The target is a DUF7053 domain-containing protein from Teratosphaeriaceae.

Target sequence: MFRTTFHNTVTDPIPVNVDSKGVVDLLHDHSFLITMSPIVTRHSEVSRDPVTQKVTYDVWENLDLLPFGLWKYELRFTAAFENKADGVITHIEAPMGFQSKADYTVRGKQGFEESGAMELNEAIESSCSHIFRPFVEWTMVPVRRKMHAQIIARAHEMQHGIQS

Starting minibinder: MDEDDEDEDEEEREARRIIRRIRRVFAEVEEELAESGEEVSPSEFIRAVYLVAAKQGFSSEIIFGLIIILAVMDF

Modelled complex:
């Protein structure tokens, strides 16, 4: 049984009218990141490393696998978050041996540093059975870009006083 | 133990066949959902993948691998 480890990068610009510090603040808000998923039903802190302040959560999701609610499958996985000054490092461990680490960084846009343009960069390391690698890579980019857009949109809402 | 290149090639060939079958599941799901004209929720997408893969005769292990990956992809 072969396992593979592979890397991907997803980078999105942060609009000039969005405060990049607000984006970092949202990346430090673990509950916001977890509850952005509409299928998450609950999460709870399992542990906290007193030195690194790495926080590990149990996360539960409900999957309605058959029509009319005939089969509801409850998935539990762990998500760990380690804040850094300009972002967050995440580590996901899911059933069937799927693992993912993501390093989110808010930084000056490469090649445009003098302009003050900012970007959200995500470097992702995934590990799974090699048969799933193409599937992970096919689905990852659009999902992560949508996630980045949601984070940036929320930062904009908070910056301009938009009320939920 | 590494036997020879032919054994590795045969195992890689089988993996590519499985991958092509998985790709067909994804394509069929996308076609079915595109007909709705509305944006599909993550839960609806995962269920569609489950149902299509089950109809195409995938093992439970592969099916659950796919839906679990989809369920945690946004983390």
């Amino acid at each position: 049984m072969f396992r593979t480890t592979f890397h991907n990068t997803v980078t999105d610009p942060i609009p000039v009218n969005v405060d990049s510090k607000g984006v970092v603040d949202l990346l430090h808000d673990h509950s916001f990141l977890i509850t952005m998923s509409p299928i998450v039903t609950r999460h709870s802190e399992v542990s906290r490393d007193p030195v690194t302040q790495k926080v590990t959560y149990d996360v539960w999701e409900n999957l309605d696998l058959l029509p009319f609610g005939l089969w509801k499958y409850e998935l539990r996985f762990t998500a760990a978050f380690e804040n850094k000054a300009d972002g967050v490092i995440t580590h996901i461990e899911a059933p069937m041996g799927f693992q993912s680490k993501a390093d989110y960084t808010v930084r000056g846009k490469q090649g445009f540093e003098e302009s003050g343009a900012m970007e959200l960069n995500e470097a992702i390391e995934s590990s799974c059975s090699h048969i799933f690698r193409p599937f992970v890579e096919w689905t990852m980019v659009p999902v992560r870009r949508k996630m980045h857009a949601q984070i940036i949109a929320r930062a904009h809402e908070m910056q301009h006083g938009i009320q939920s | 133990m590494d036997e020879d290149d032919e054994d590795e090639d045969e195992e890689e060939r089988e993996a590519r066949r499985i991958i092509r079958r998985i790709r067909r599941v994804f394509a069929e799901v996308e076609e079915e959902l595109a007909e709705s004209g509305e944006e599909v929720s993550p839960s609806e997408f995962i269920r569609a993948v489950y149902l299509v893969a089950a109809k195409q005769g995938f093992s439970s292990e592969i099916i659950f691998g796919l839906i679990i990956i989809l369920a945690v992809m946004d983390f």

All structures here are predicted, and each outcome comes from comparing modelled interfaces rather than from measurement.

## Design 1

The binder changes I19V/A71Y rank far lower than the start. Originally, I19 rests on the target's I131, P134 and W138, and A71 on its L63. The model cannot place the variant reliably, so its contacts are unknown, though tyrosine may be too large for the alanine's space.

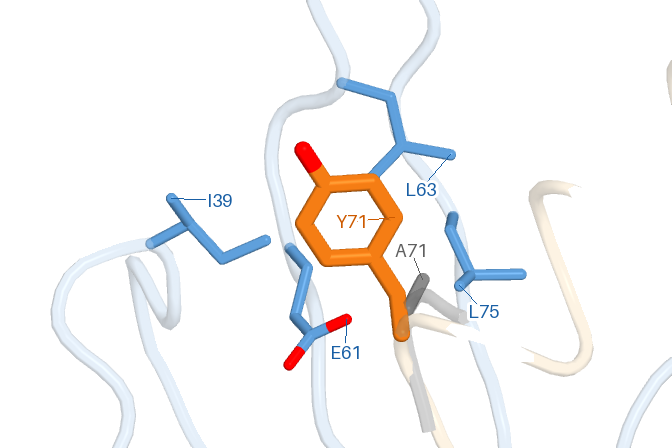
A71Y is shown with the old side chain in gray, the new in orange, and target residues I39, E61, L63 and L75 in blue. Throughout, dashed lines are the polar contacts of just the one model drawn; the text goes by what most predictions agree on, which may be fewer bonds.

## Design 2

With I46W/D74G/F75R, the binder is much less likely to bind, by the model. Its terminal F75 had occupied a largely hydrophobic target pocket including I34, F77 and I92, while I46 met target L63 and D74 met target M147. No dependable pose emerges. Burying a charged arginine is one plausible cost.

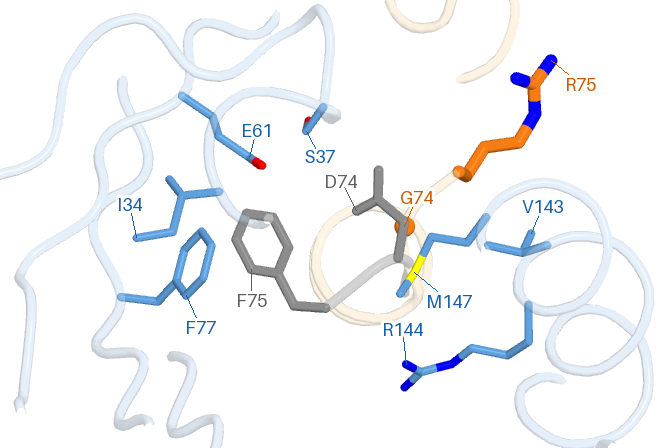
F75R and D74G, laid onto the earlier design's pose, appear with target I34, E61, F77 and M147.

## Design 3

L70M/F75L is predicted to bind much more weakly. Methionine keeps the contact with target F135. Leucine at 75 still reaches the target's I34, F77 and I92 but loses S37, V40 and V59, suggesting that it fills the pocket less well than a ring.

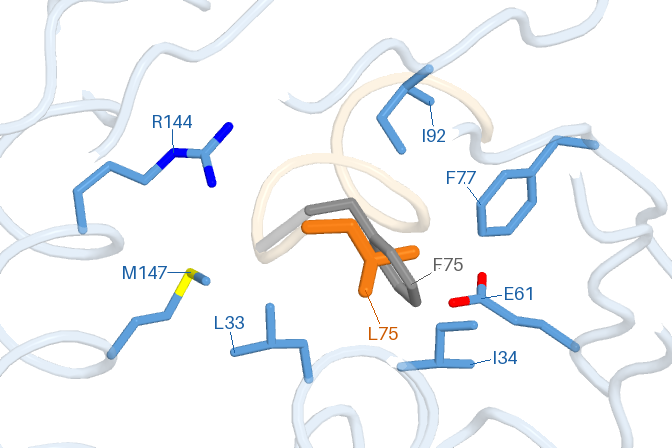
F75L is shown among target I34, E61, F77 and I92.

## Design 4

R23Y/D74E ranks about level with the start, which is retained. Tyrosine lies against target W138, as arginine did. Glutamate touches the target's S37 and M147 and avoids the aspartate's close approach to negatively charged target E61, without evident net benefit.

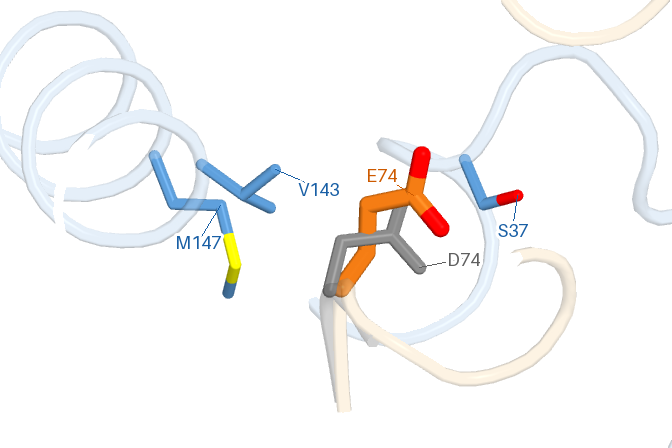
D74E appears beside target S37, V143 and M147.

## Design 5

R23L/L51I/D74H is predicted to be harmless but no improvement, and is not kept. Leucine at 23 adds target P134 to its W138 contact, histidine reaches target S37, V143 and M147, and position 51 remains peripheral. Binder positions 23 and 74 seem tolerant of quite different chemistry.

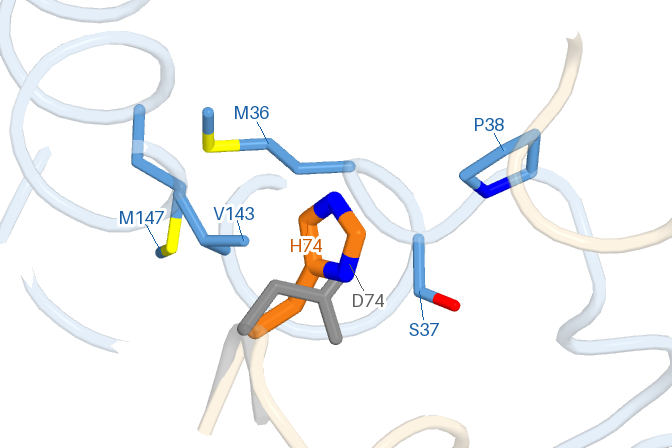
D74H is drawn with target S37, P38, V143 and M147.

## Design 6

P42L/S43Q is predicted to bind more tightly and becomes the best design so far. In the binder's second helix, leucine extends the proline's contact with target P38 to I39. Serine only grazed the target, whereas the longer glutamine lies against I39 and hydrogen-bonds to the target backbone at N62 and D64. Either change, or both, may anchor this edge of the interface.

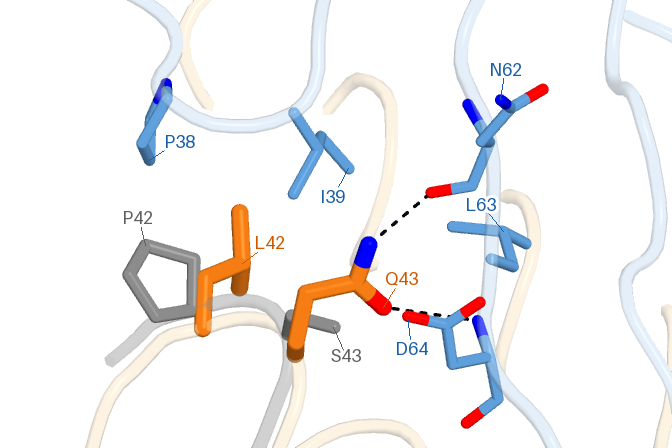
S43Q and P42L are shown with target P38, I39, N62 and D64.

## Design 7

Adding A15G/F75H leaves the ranking essentially unchanged, so design 6 stands. Glycine loosens the alanine's contact with target H130. Histidine preserves most of the phenylalanine's pocket contacts and hydrogen-bonds to target E61, so a polar ring appears acceptable here. Nearby, binder D74 gains a hydrogen bond to target S37, while the backbone of binder M73 loses its bond to target R144.

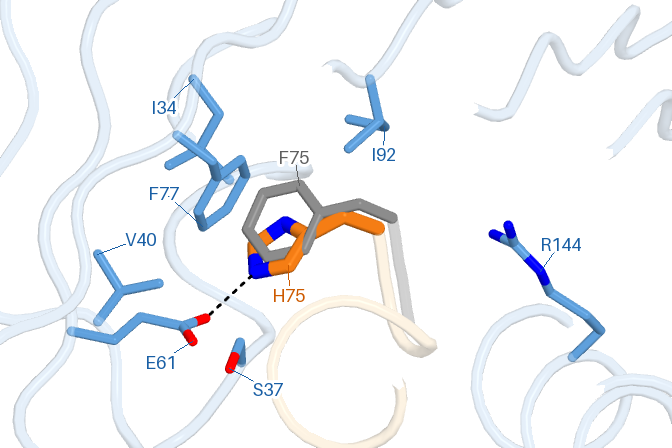
F75H appears among target I34, S37, E61, F77 and I92.

## Design 8

R23A/F26I/L70F ranks lower than design 6. Alanine gives up the arginine's contact with target W138, although isoleucine at 26 now reaches that ring. Positions 26 and 70 both still meet target F135, and phenylalanine at 70 adds T139. Lost packing at 23 or extra bulk at 70 could be responsible.

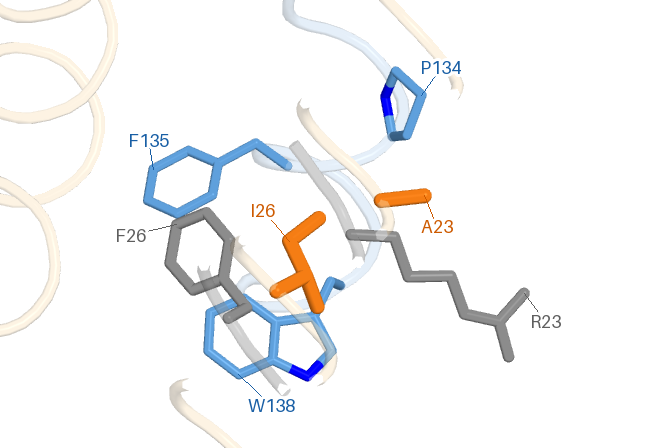
F26I and R23A are drawn beside target P134, F135 and W138.

## Design 9

F26L/V40P/F75H ranks higher than design 6 and is carried forward as the best design so far. Residue 26 shifts from target F135 to W138 and T139, and binder L70 also gains T139. Histidine again hydrogen-bonds to target E61. Binder residue 40 makes no lasting contact before or after, though proline may stiffen its loop. Since F75H brought no gain alongside A15G, the other changes may matter more, but none is tested alone.

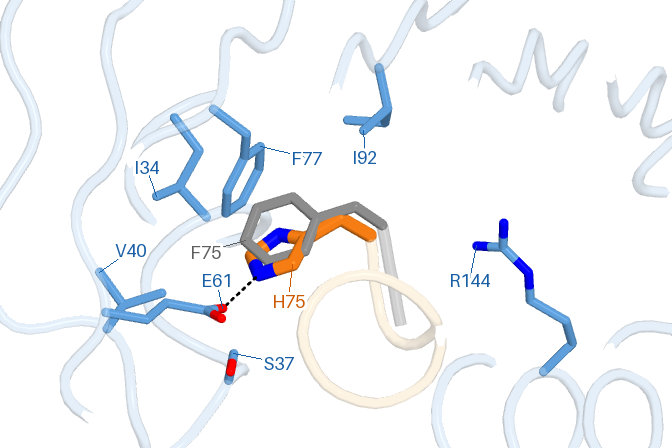
F75H is shown with target S37, E61, F77, I92 and R144.

## Design 10

L66W/M73L is predicted to be harmful. Leucine at 73 keeps the target's M140 and V143 but trades V136 for T139. Tryptophan meets target F132 and F135 as leucine did, yet binder I19 loses its hold on target I131, P134 and W138. The larger ring may nudge the binder's first helix aside.

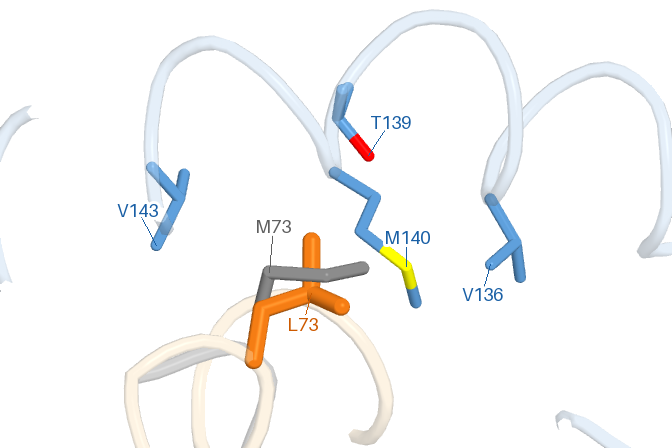
M73L appears with target V136, T139, M140 and V143.

## Design 11

By the model, I62A/F64M is less likely to bind than design 9. Alanine loses the isoleucine's contact with target I131. Binder F64 had spanned the target's L65, W71 and Y73, whereas methionine reaches only Y73. Both changes remove hydrophobic packing, which probably explains the decline.

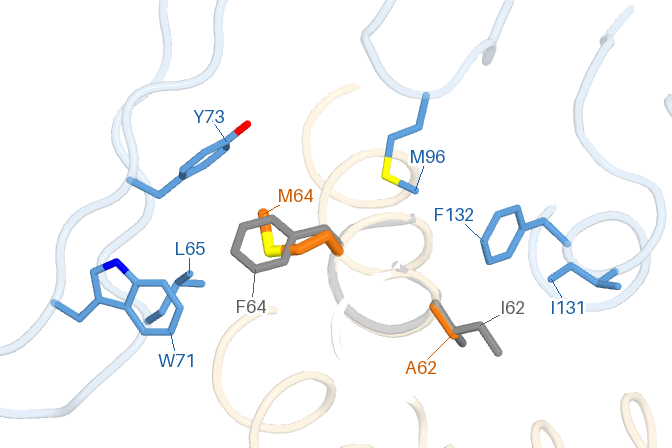
F64M and I62A are shown with target L65, W71, Y73, I131 and F132.

## Design 12

A15G/F64M/L70I is predicted to bind more weakly. Position 15 only skims the target either way. Methionine again lets go of target L65 and W71, and isoleucine at 70 keeps target F135 but loses T139. The recurring loss at 64 suggests that a broad aromatic face suits that patch.

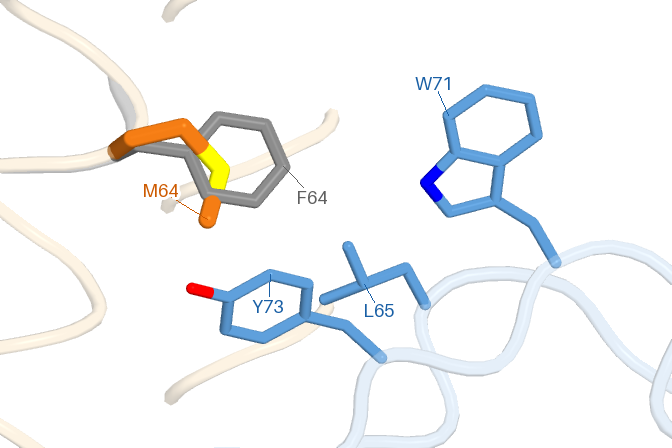
F64M is drawn against target L65, W71 and Y73.

## Design 13

E39Q/L42Q/I68M is predicted to be roughly neutral and is not adopted. Binder residue 39 loses its salt bridge to target K146, residue 42 keeps target I39 but not P38, and residue 68 exchanges target M96 for F98. Binder F64 also slips off target L65 and W71. The contacts do not explain why these losses cost so little.

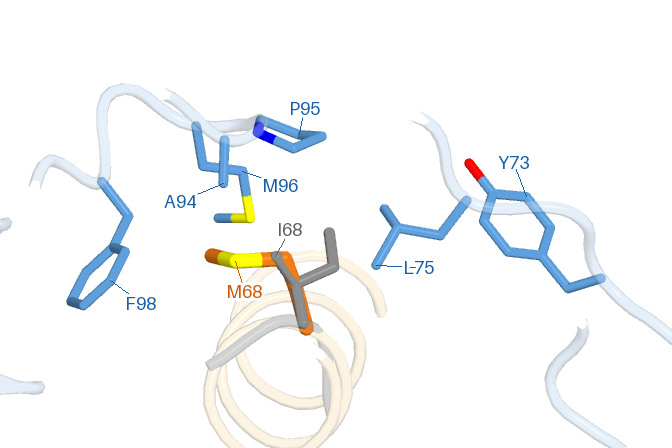
I68M appears among target L75, P95, M96 and F98.

## Design 14

I19S/F64M ranks lower than the best design so far. Serine replaces the isoleucine's packing against target I131, P134 and W138 with a hydrogen bond to the I131 backbone, and methionine again holds only target Y73. The other F64M designs fare similarly, so the serine's own effect is unclear.

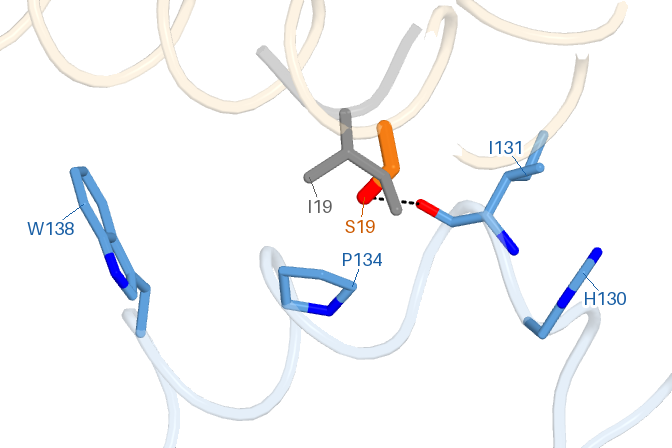
I19S is shown beside target H130, I131, P134 and W138.

## Design 15

Much weaker binding is predicted for L51M/F64L/L66Y. Residue 51 stays marginal, and leucine at 64 retains only target Y73. Tyrosine keeps target F132 and F135, but binder I19 and L26 lose contacts. As in design 10, a large ring at 66 may disturb the first helix.

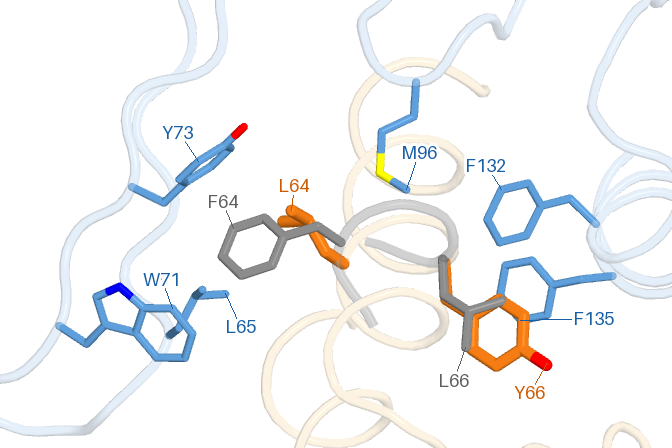
F64L and L66Y appear with target L65, W71, Y73, F132 and F135.

## Design 16

I19Y/L26W/A71M is predicted to be very harmful. Tyrosine retains only target P134, while tryptophan adds target F135. Methionine reaches beyond target L63 to I39, E61, Y73 and L75, but binder Q43 loses target I39 and its hydrogen bond to N62. Bulk at 71 may win contacts by displacing its neighbors.

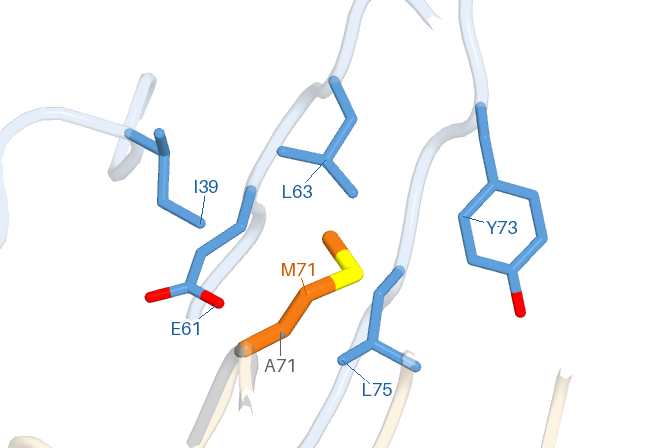
A71M is drawn among target I39, E61, L63, Y73 and L75.

## Design 17

A71S/M73F ranks far lower than design 9. Serine only brushes target L63, where alanine sat firmly. Phenylalanine keeps the methionine's contacts and adds target T139 and a backbone hydrogen bond to R144, but binder I19, I46 and I68 each lose packing. A poorly accommodated hydroxyl or an oversized ring could be the cause.

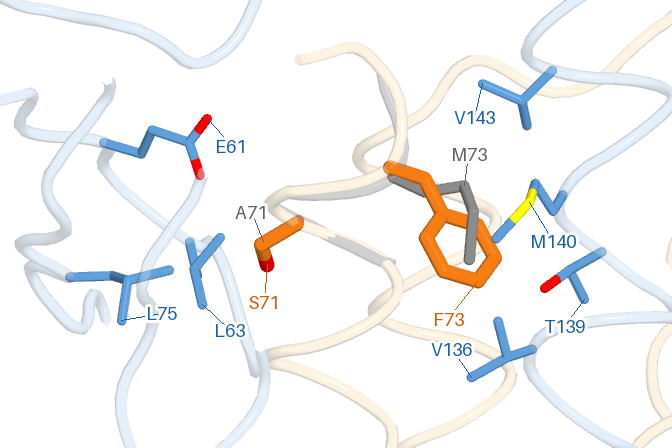
M73F and A71S are shown with target L63, V136, T139, M140 and V143.

## Design 18

Q43N/I69V is far less likely to bind, by the model. Each change shortens a side chain by one carbon. Asparagine still hydrogen-bonds to target D64 but loses N62, I39 and L63, and valine no longer touches target F132. Reach appears important at one or both positions.

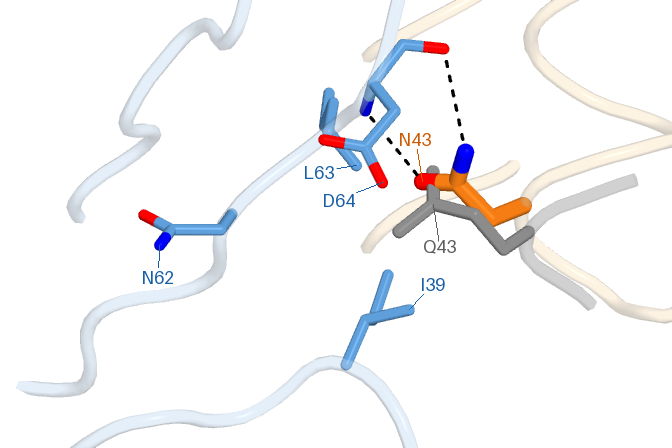
Q43N appears beside target I39, N62, L63 and D64.

## The resulting binder

Design 9 is the best overall. It carries P42L/S43Q and F26L/V40P/F75H, ranks far higher than the start, and has a confidently predicted interface.

Final sequence: MDEDDEDEDEEEREARRIIRRIRRVLAEVEEELAESGEEPSLQEFIRAVYLVAAKQGFSSEIIFGLIIILAVMDH

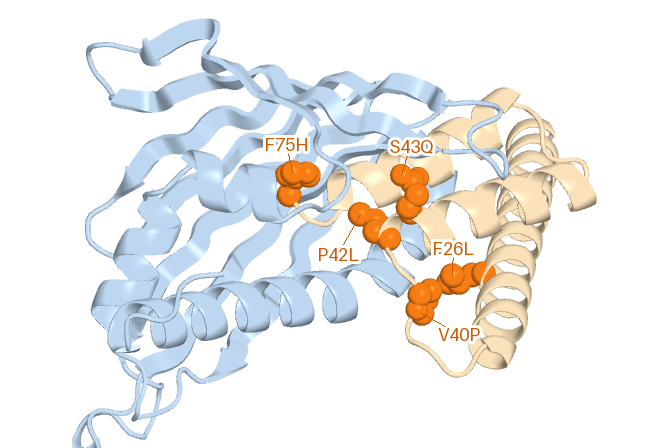
The whole final complex is shown with the target in pale blue, the binder in pale orange, and side chains that differ from the start as orange spheres.

## What the predictions favor

The predictions favor a hydrophobic third helix with closely fitted side chains, although every change came in combination, so individual preferences are inferences. Binder F64 lays a ring across target L65, W71 and Y73. Aliphatic L66, I69, L70 and M73 follow the target helix from F132 to V143, while I68 and V72 cover target L75, F77, P95 and F98. Position 71 seems to need a small, nonpolar alanine, and position 75 a ring, either phenylalanine or a histidine that can hydrogen-bond to target E61.

Around this core, the favored binder has leucine at 42 against target P38 and I39, a glutamine at 43 long enough to reach the target backbone at N62 and D64, and aliphatic residues at 19 and 26 against target W138. Binder positions 23 and 74 accept some variety. The changes to avoid are those seen in lower-ranking designs: large rings at 66, bulk or polarity at 71, loss of the ring at 64 or 75, replacement of I19 or M73, and shorter side chains at 43 and 69.